# Tuning a minibinder against inositol-1-monophosphatase

The target is inositol-1-monophosphatase: MHPMLNIAVKAARRSGTVLNRFSLDLERVNISRQSIRGYADEAYRVAEESAIDVISRAYPDHIISMDGNFVDLNAHKGFLWIVCPIDGLVNFAYGFPFYAVSIVLIQNGRVLQSVVYDPVRNELFTSRRGSGSFLNNRRIRVSGHIVFSDALIGDGFDYINNNDFLCKKSTIGCLSTRKIGSVTLGLAYVACGRLDGFYGNGIDRNHLAAGSILVSEAGGLITDFYGDQRWLESKE

The starting binder is: MVEEAVKAIKELIEKYNPKVFVVGNSLDTMLYILFAENPEAFKELRKVQKKFLDGLSEEERAEVAKRILEFLRERN

Modelled complex:
Amino acid sequence: MHPMLNIAVKAARRSGTVLNRFSLDLERVNISRQSIRGYADEAYRVAEESAIDVISRAYPDHIISMDGNFVDLNAHKGFLWIVCPIDGLVNFAYGFPFYAVSIVLIQNGRVLQSVVYDPVRNELFTSRRGSGSFLNNRRIRVSGHIVFSDALIGDGFDYINNNDFLCKKSTIGCLSTRKIGSVTLGLAYVACGRLDGFYGNGIDRNHLAAGSILVSEAGGLITDFYGDQRWLESKE
Amino acid sequence: MVEEAVKAIKELIEKYNPKVFVVGNSLDTMLYILFAENPEAFKELRKVQKKFLDGLSEEERAEVAKRILEFLRERN
Repeated sequence: MHPMLNIAVKAARRSGTVLNRFSLDLERVNISRQSIRGYADEAYRVAEESAIDVISRAYPDHIISMDGNFVDLNAHKGFLWIVCPIDGLVNFAYGFPFYAVSIVLIQNGRVLQSVVYDPVRNELFTSRRGSGSFLNNRRIRVSGHIVFSDALIGDGFDYINNNDFLCKKSTIGCLSTRKIGSVTLGLAYVACGRLDGFYGNGIDRNHLAAGSILVSEAGGLITDFYGDQRWLESKE
Repeated sequence: MVEEAVKAIKELIEKYNPKVFVVGNSLDTMLYILFAENPEAFKELRKVQKKFLDGLSEEERAEVAKRILEFLRERN
């Protein structure tokens, strides 16, 4: 395993441990909607700090960007880490068990590697450009499913107007969709063949970066992942 | 054959201007999802696939996919 990928994995696992600890305590905390939000935000900050600590100790000269910050990828020539401690924050806050830690490494405006860790299932997705995609150190590829009417499709829309059109087409049959609430896991599931496709709009660029290399290195196709310059122009 | 498929798909993209982020296990899945919101676009896509894509080898389909993704990237 490449040294920088190994550090990303260590950082993701440390964040995942934090999330598991907070998730366990969540059922014991008195639950108002305000209390849940504040608790989830604290979990987010602690998980973020845990990952940053691992990366910065290993690579003190690398730049680390926090989730939610816009970064001009062309302005940075060295190594840039993007830490996303909880993709699926609402899910985490409500105890819905679909959320992940993601850590992306970018060099010269290109995504070089990605780690997506699902701490609930202890599932570690990794990819490095040119080396393929892996789930718990086993190589993964997108599904070989060819019958679209039987496809399982991830739904990443926040404001979907009408997905019922696909279900109403008589010749396609019933399309099954799953709105998981974590874009990163949705893309990871396409990469490992649990989903046959994924769609959405307004997707967080950092979550897209993490998932896109997993899909492409597993043999999948993605409309916003072709050449690193798209990340500089995309507003989501 | 590849050229005809690429041209036909580009024309659909220009005509309907789909603005959906799409990921698929294959070219066909990606295209189905890309045009799923518009019934007329989806109907035209099905005709293009039947006429130009169904007869292509996996290598030819990969080349079509590559060119369509490049085209989509250029459009932003």

All structures and binding changes here come from a computational model of the interface, and none is measured.

## The binder's second helix and its strand

Binder Tyr32, in the second helix, rests against target Phe148. Would skipping the mutant with serine in place of Tyr32 mean missing a better binder?

Prediction: Yes, it is expected to bind better, and it becomes the working design. Serine still touches Phe148, which suggests that the tyrosine ring is more bulk than this spot needs.

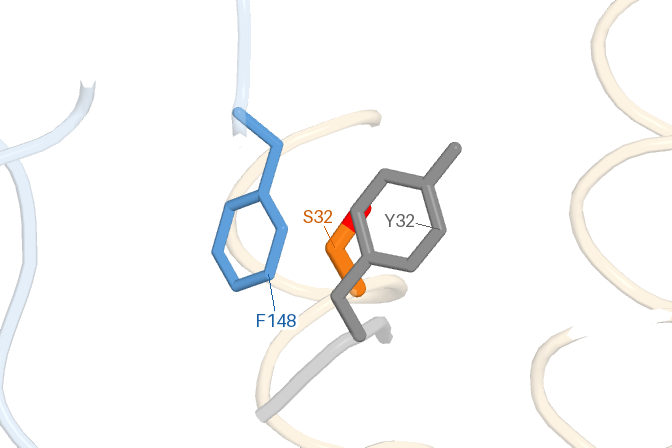
Serine (orange) in place of binder Tyr32 (gray), beside target Phe148 (blue). These views use one predicted model apiece and draw its polar contacts as dashes; the text follows the consensus of the predictions, so the two can differ.

Gly24, in the binder's strand, makes a backbone hydrogen bond with target Leu221. What is the binding outcome of alanine in place of Gly24?

Prediction: A computed improvement, so the edit is carried forward. The contacts are unchanged, but alanine is less flexible than glycine and may help hold the strand in its pairing shape.

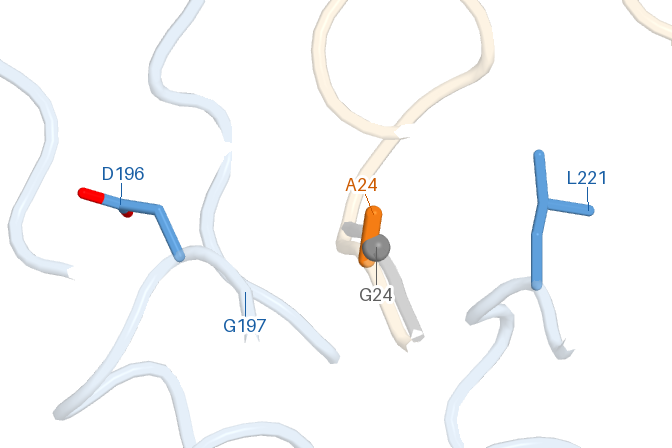
Alanine in place of binder Gly24, with target Asp196, Gly197 and Leu221.

Binder Ile33 reaches from the second helix to target Phe148, Ile153, Gly197 and Tyr199. Does tyrosine in place of Ile33 tighten or loosen the complex?

Prediction: It loosens the modelled complex greatly, and isoleucine stays. The mutant cannot be placed reliably on the target, so its contacts are unknown. A large, rigid ring with a polar tip may not fit this hydrophobic patch.

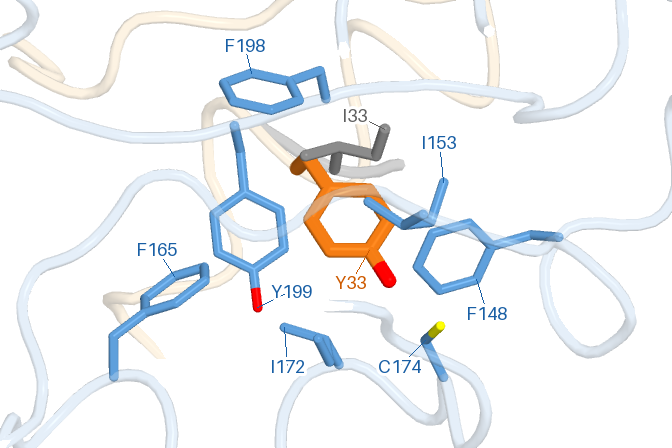
Tyrosine in place of binder Ile33, with target residues including Phe148, Ile153 and Tyr199.

## The turn into the binder's third helix

Binder Asn38 lies in a loop and has no lasting contact with the target. Would leaving out threonine in place of Asn38 cost us a better binder?

Prediction: No, modelled binding is about the same, and the edit is not kept. Threonine finds no steady partner either, which probably explains the result.

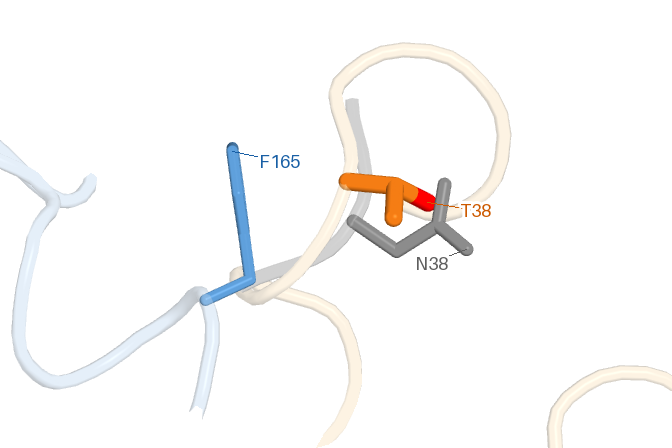
Threonine in place of binder Asn38, with target Phe165.

Binder Pro39, in the third helix, also lacks a steady target contact. What does valine in place of Pro39 do to binding?

Prediction: No meaningful shift is computed, so proline remains. Valine grazes target Ile172 while binder Ala36 loses its contact with that residue, perhaps an even trade.

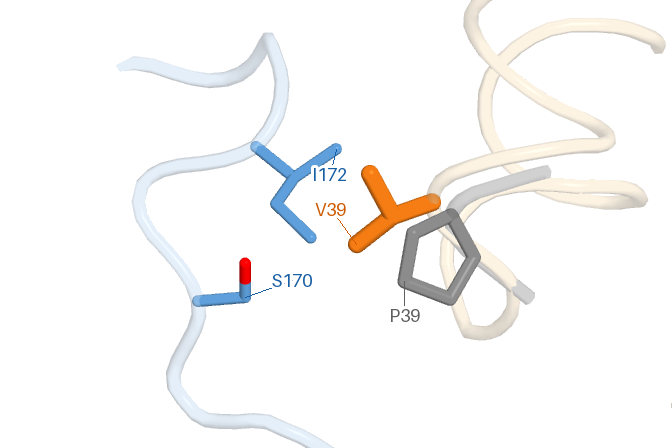
Valine in place of binder Pro39, with target Ser170 and Ile172.

## The target's strands and flanking loops

Binder Val23 pairs its backbone with target Phe198 and nestles among target Leu187, Val190, Val215 and Ile222, while Ala36, in a binder loop, touches target Ile172. Do glutamine in place of Val23 and tryptophan in place of Ala36 together tighten or loosen the complex?

Prediction: They loosen it in the model, and neither is kept. Glutamine loses Val190 but hydrogen-bonds to target Ser212, and tryptophan adds target Phe148, Phe165 and Leu175. Burying a polar amide or accommodating a bulky ring could outweigh those gains, but the two effects cannot be separated.

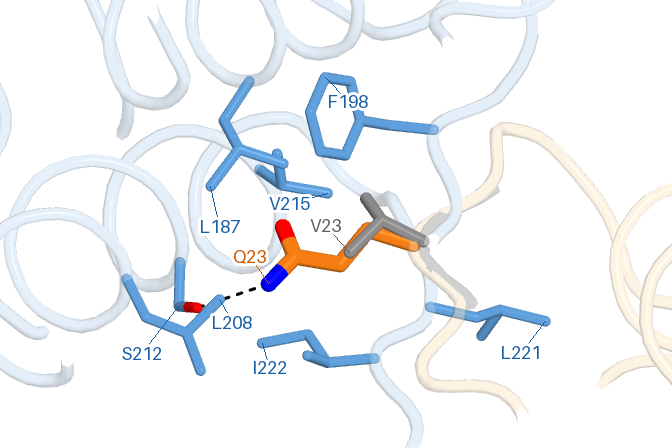
Glutamine in place of binder Val23, with target residues including Leu187, Ser212 and Val215.

Binder Leu69, in the fourth helix, lies against target Leu221 and Thr223. Would dropping the mutant with arginine in place of Leu69 mean missing a better binder?

Prediction: No, drop it, as predicted binding declines. Arginine keeps Leu221 but loses Thr223, and its long, charged side chain probably covers this surface less well than leucine.

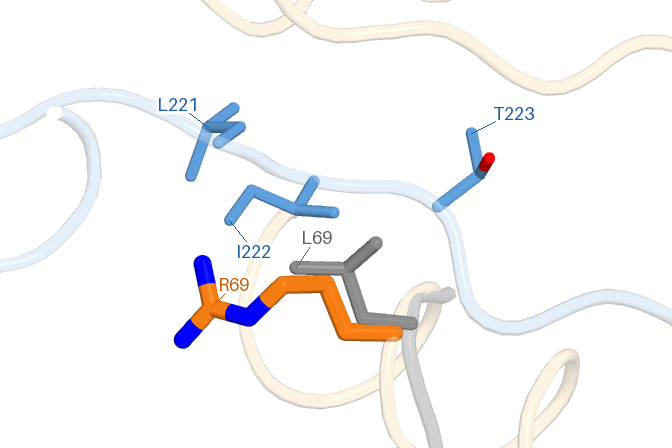
Arginine in place of binder Leu69, with target Leu221, Ile222 and Thr223.

Binder Asn25, just past the strand, touches target Val142 and Asp196 and pairs with the latter's backbone. It also hydrogen-bonds to the side chain of target Ser143 and the backbone of target Ser143 and His145. What is the outcome of isoleucine in place of Asn25?

Prediction: A reduction in modelled binding, so asparagine stays. Isoleucine keeps the backbone pairing and touches Val142, His145 and Asp196. Its hydrocarbon side chain cannot make the other hydrogen bonds, the likely cause of the loss.

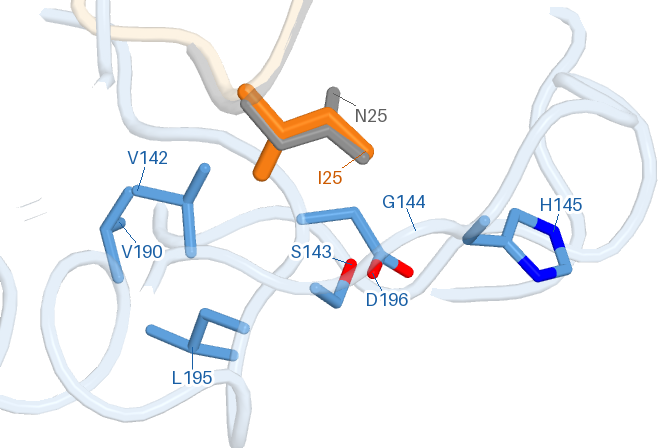
Isoleucine in place of binder Asn25, with target residues including Ser143, His145 and Asp196.

Binder Ala24 pairs with the backbone of target Leu221, and binder Ala36 touches target Ile172. Is the complex tighter or looser with glycine in place of Ala24 and leucine in place of Ala36?

Prediction: The computed complex is looser, and both alanines remain. Glycine keeps the pairing and leucine adds target Phe165, but binder Leu69 loses target Thr223. Undoing the earlier gain at position 24 probably contributes, leaving leucine's own effect uncertain.

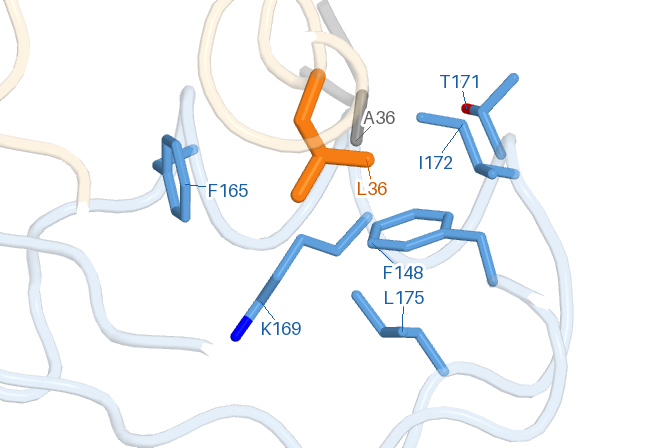
Leucine in place of binder Ala36, with target residues including Phe165 and Ile172.

Phe21, in the binder's strand, bonds backbone to backbone with target Gly200 and meets target Ile203, Leu208, Ile222 and Asp224. Would passing over threonine in place of Phe21 forfeit a better binder?

Prediction: No, it is expected to bind about as well, and phenylalanine stays. Threonine keeps the backbone bond and gives up Leu208 and Ile222, but a new hydrogen bond to Asp224 may compensate.

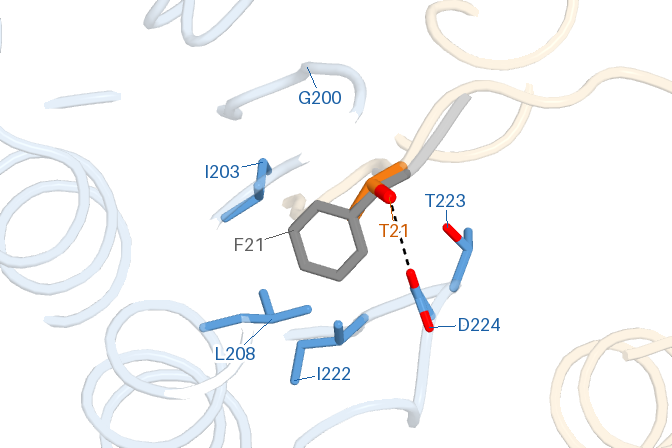
Threonine in place of binder Phe21, with target residues including Gly200, Ile203 and Asp224.

Binder Phe42, in the third helix, leans on target Phe148. How does binding respond to isoleucine in place of Phe42?

Prediction: The model shows no meaningful shift, and the working design stands. Isoleucine makes no steady target contact, so the meeting of the two rings seems to contribute little.

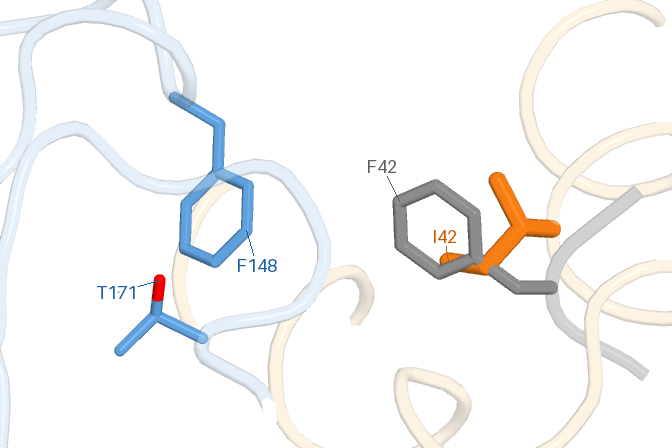
Isoleucine in place of binder Phe42, with target Phe148 and Thr171.

Binder Asn25 still hydrogen-bonds to target Ser143, His145 and Asp196. Does lysine in place of Asn25 tighten or loosen the complex?

Prediction: It loosens the modelled complex and is set aside. Lysine gains a salt bridge with Asp196 and a bond to the backbone of target Gly144, but loses the hydrogen bonds to Ser143 and His145. As with isoleucine, that loss seems to matter. Binder Arg73 also comes near the like charge of target Arg230, possibly adding repulsion.

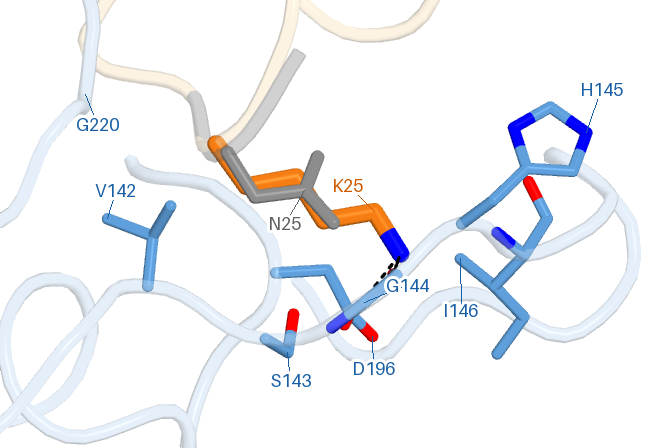
Lysine in place of binder Asn25, with target residues including Ser143, Gly144 and Asp196.

## Side chains along the binder's strand and second helix

Binder Val23 sits among target Leu187, Val190, Val215 and Ile222, and binder Ile33 against target Phe148, Ile153, Gly197 and Tyr199. Would omitting the mutant with alanine in place of Val23 and leucine in place of Ile33 mean missing a better binder?

Prediction: Yes, computed binding improves, and both edits join the working design. Alanine retains only Val215 and the backbone bond to target Phe198, while leucine keeps isoleucine's partners. Binder Phe21, Ala36 and Glu37 gain contacts with target Leu187, Tyr199 and Phe157, respectively. The binder may be settling more snugly, though neither edit can be credited alone.

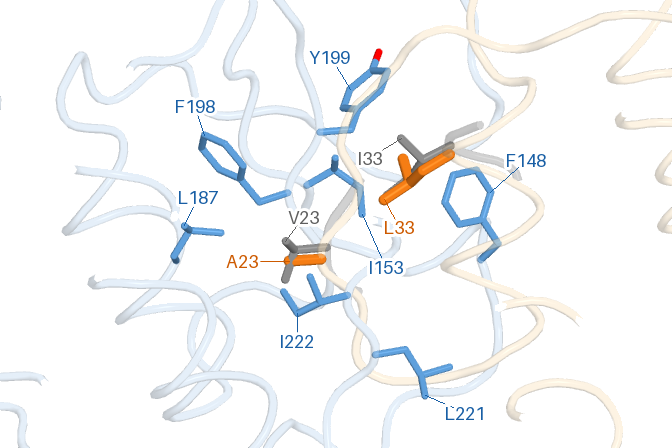
Alanine in place of binder Val23 and leucine in place of binder Ile33, with target residues including Phe148, Leu187 and Tyr199.

Binder Ser32 touches target Phe148. What is the binding outcome of alanine in place of Ser32?

Prediction: No real change is expected, so serine stays. Alanine touches Phe148 too, suggesting that small size matters more here than the hydroxyl.

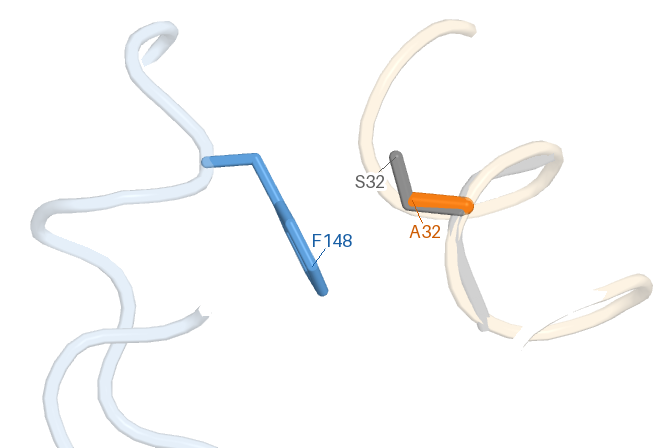
Alanine in place of binder Ser32, beside target Phe148.

Binder Leu27, in the second helix, only brushes target Leu221. Does isoleucine in place of Leu27 tighten or loosen the complex?

Prediction: Neither, as modelled binding is about the same, and leucine remains. Isoleucine makes the same glancing contact, probably too slight for its shape to matter.

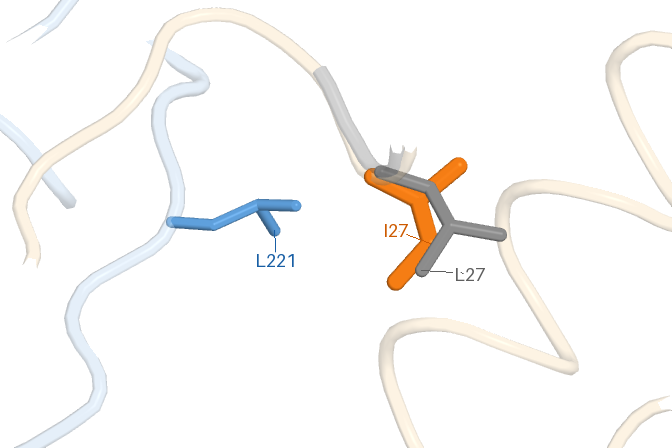
Isoleucine in place of binder Leu27, beside target Leu221.

Binder Leu33 contacts target Phe148, Ile153, Gly197 and Tyr199. Would dropping glutamate in place of Leu33 mean losing a better binder?

Prediction: No, drop it, since computed binding falls. Glutamate hydrogen-bonds to the backbone of target Phe198 but loses Phe148, and binder Met30 and Leu72 lose target Thr223. Burying a charge in this hydrophobic patch probably costs more than the bond repays.

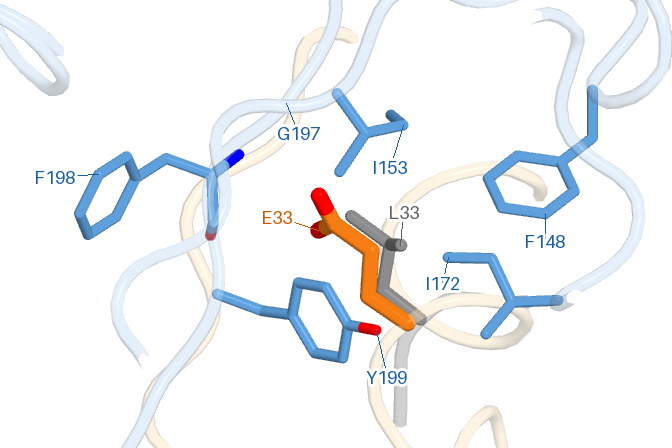
Glutamate in place of binder Leu33, with target residues including Phe148, Ile153 and Phe198.

Binder Ala23 touches target Val215 and pairs with target Phe198, while Arg75, in the binder's fourth helix, has no steady target partner. What comes of leucine in place of Ala23 together with glutamate in place of Arg75?

Prediction: A reduction in expected binding, and neither edit is kept. Leucine adds target Leu187, Ser212 and Ile222, but binder Phe21 loses target Leu187 and Phe198. Elsewhere, binder Arg73 gains contact with target Arg230. Leucine may crowd out Phe21, although the charge reversal could also contribute.

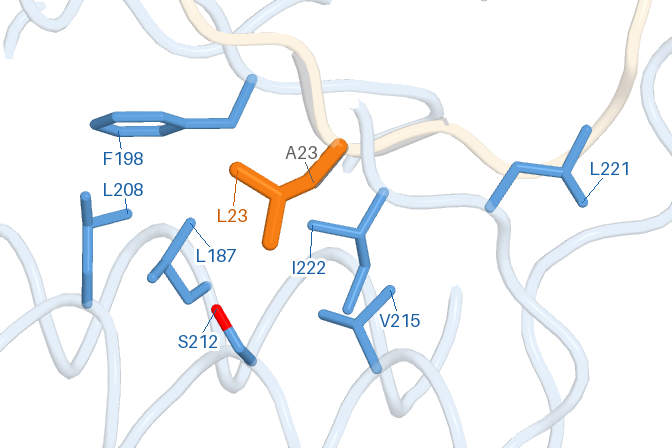
Leucine in place of binder Ala23, with target residues including Leu187, Ser212 and Ile222.

## The whole interface

The best design has alanine in place of both Val23 and Gly24, serine in place of Tyr32 and leucine in place of Ile33. It is predicted to bind far better than the starting binder.

Its sequence is: MVEEAVKAIKELIEKYNPKVFVAANSLDTMLSLLFAENPEAFKELRKVQKKFLDGLSEEERAEVAKRILEFLRERN

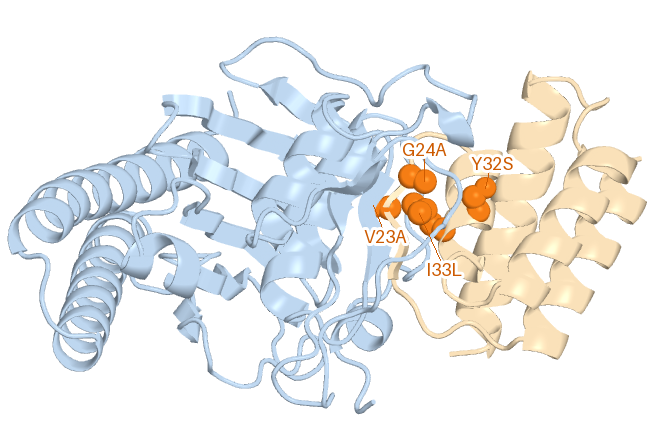
The final complex, with the target pale blue, the binder pale orange and the side chains that differ from the start as orange spheres.

What does this target want from a binder?

The predictions favor a strand at binder positions 21 to 24 that bonds to the backbone of target Phe198, Gly200, Leu221 and Thr223. Alanine is preferred to glycine at 24, and phenylalanine or threonine serves at 21. A small side chain looks suitable at 23, although that evidence comes only from paired edits.

Beyond the strand, they favor asparagine at binder position 25 for its hydrogen bonds to target Ser143 and His145, and a small residue at 32. Position 33 calls for an aliphatic side chain such as leucine against target Phe148, Ile153 and Tyr199, and leucine suits 69. Binder positions 27, 38, 39 and 42 tolerate the edits tried.

The predictions disfavor glutamate and especially tyrosine at 33, isoleucine or lysine at 25, and arginine at 69. Less certainly, they also disfavor larger side chains at 23 and 36, even when these add contacts.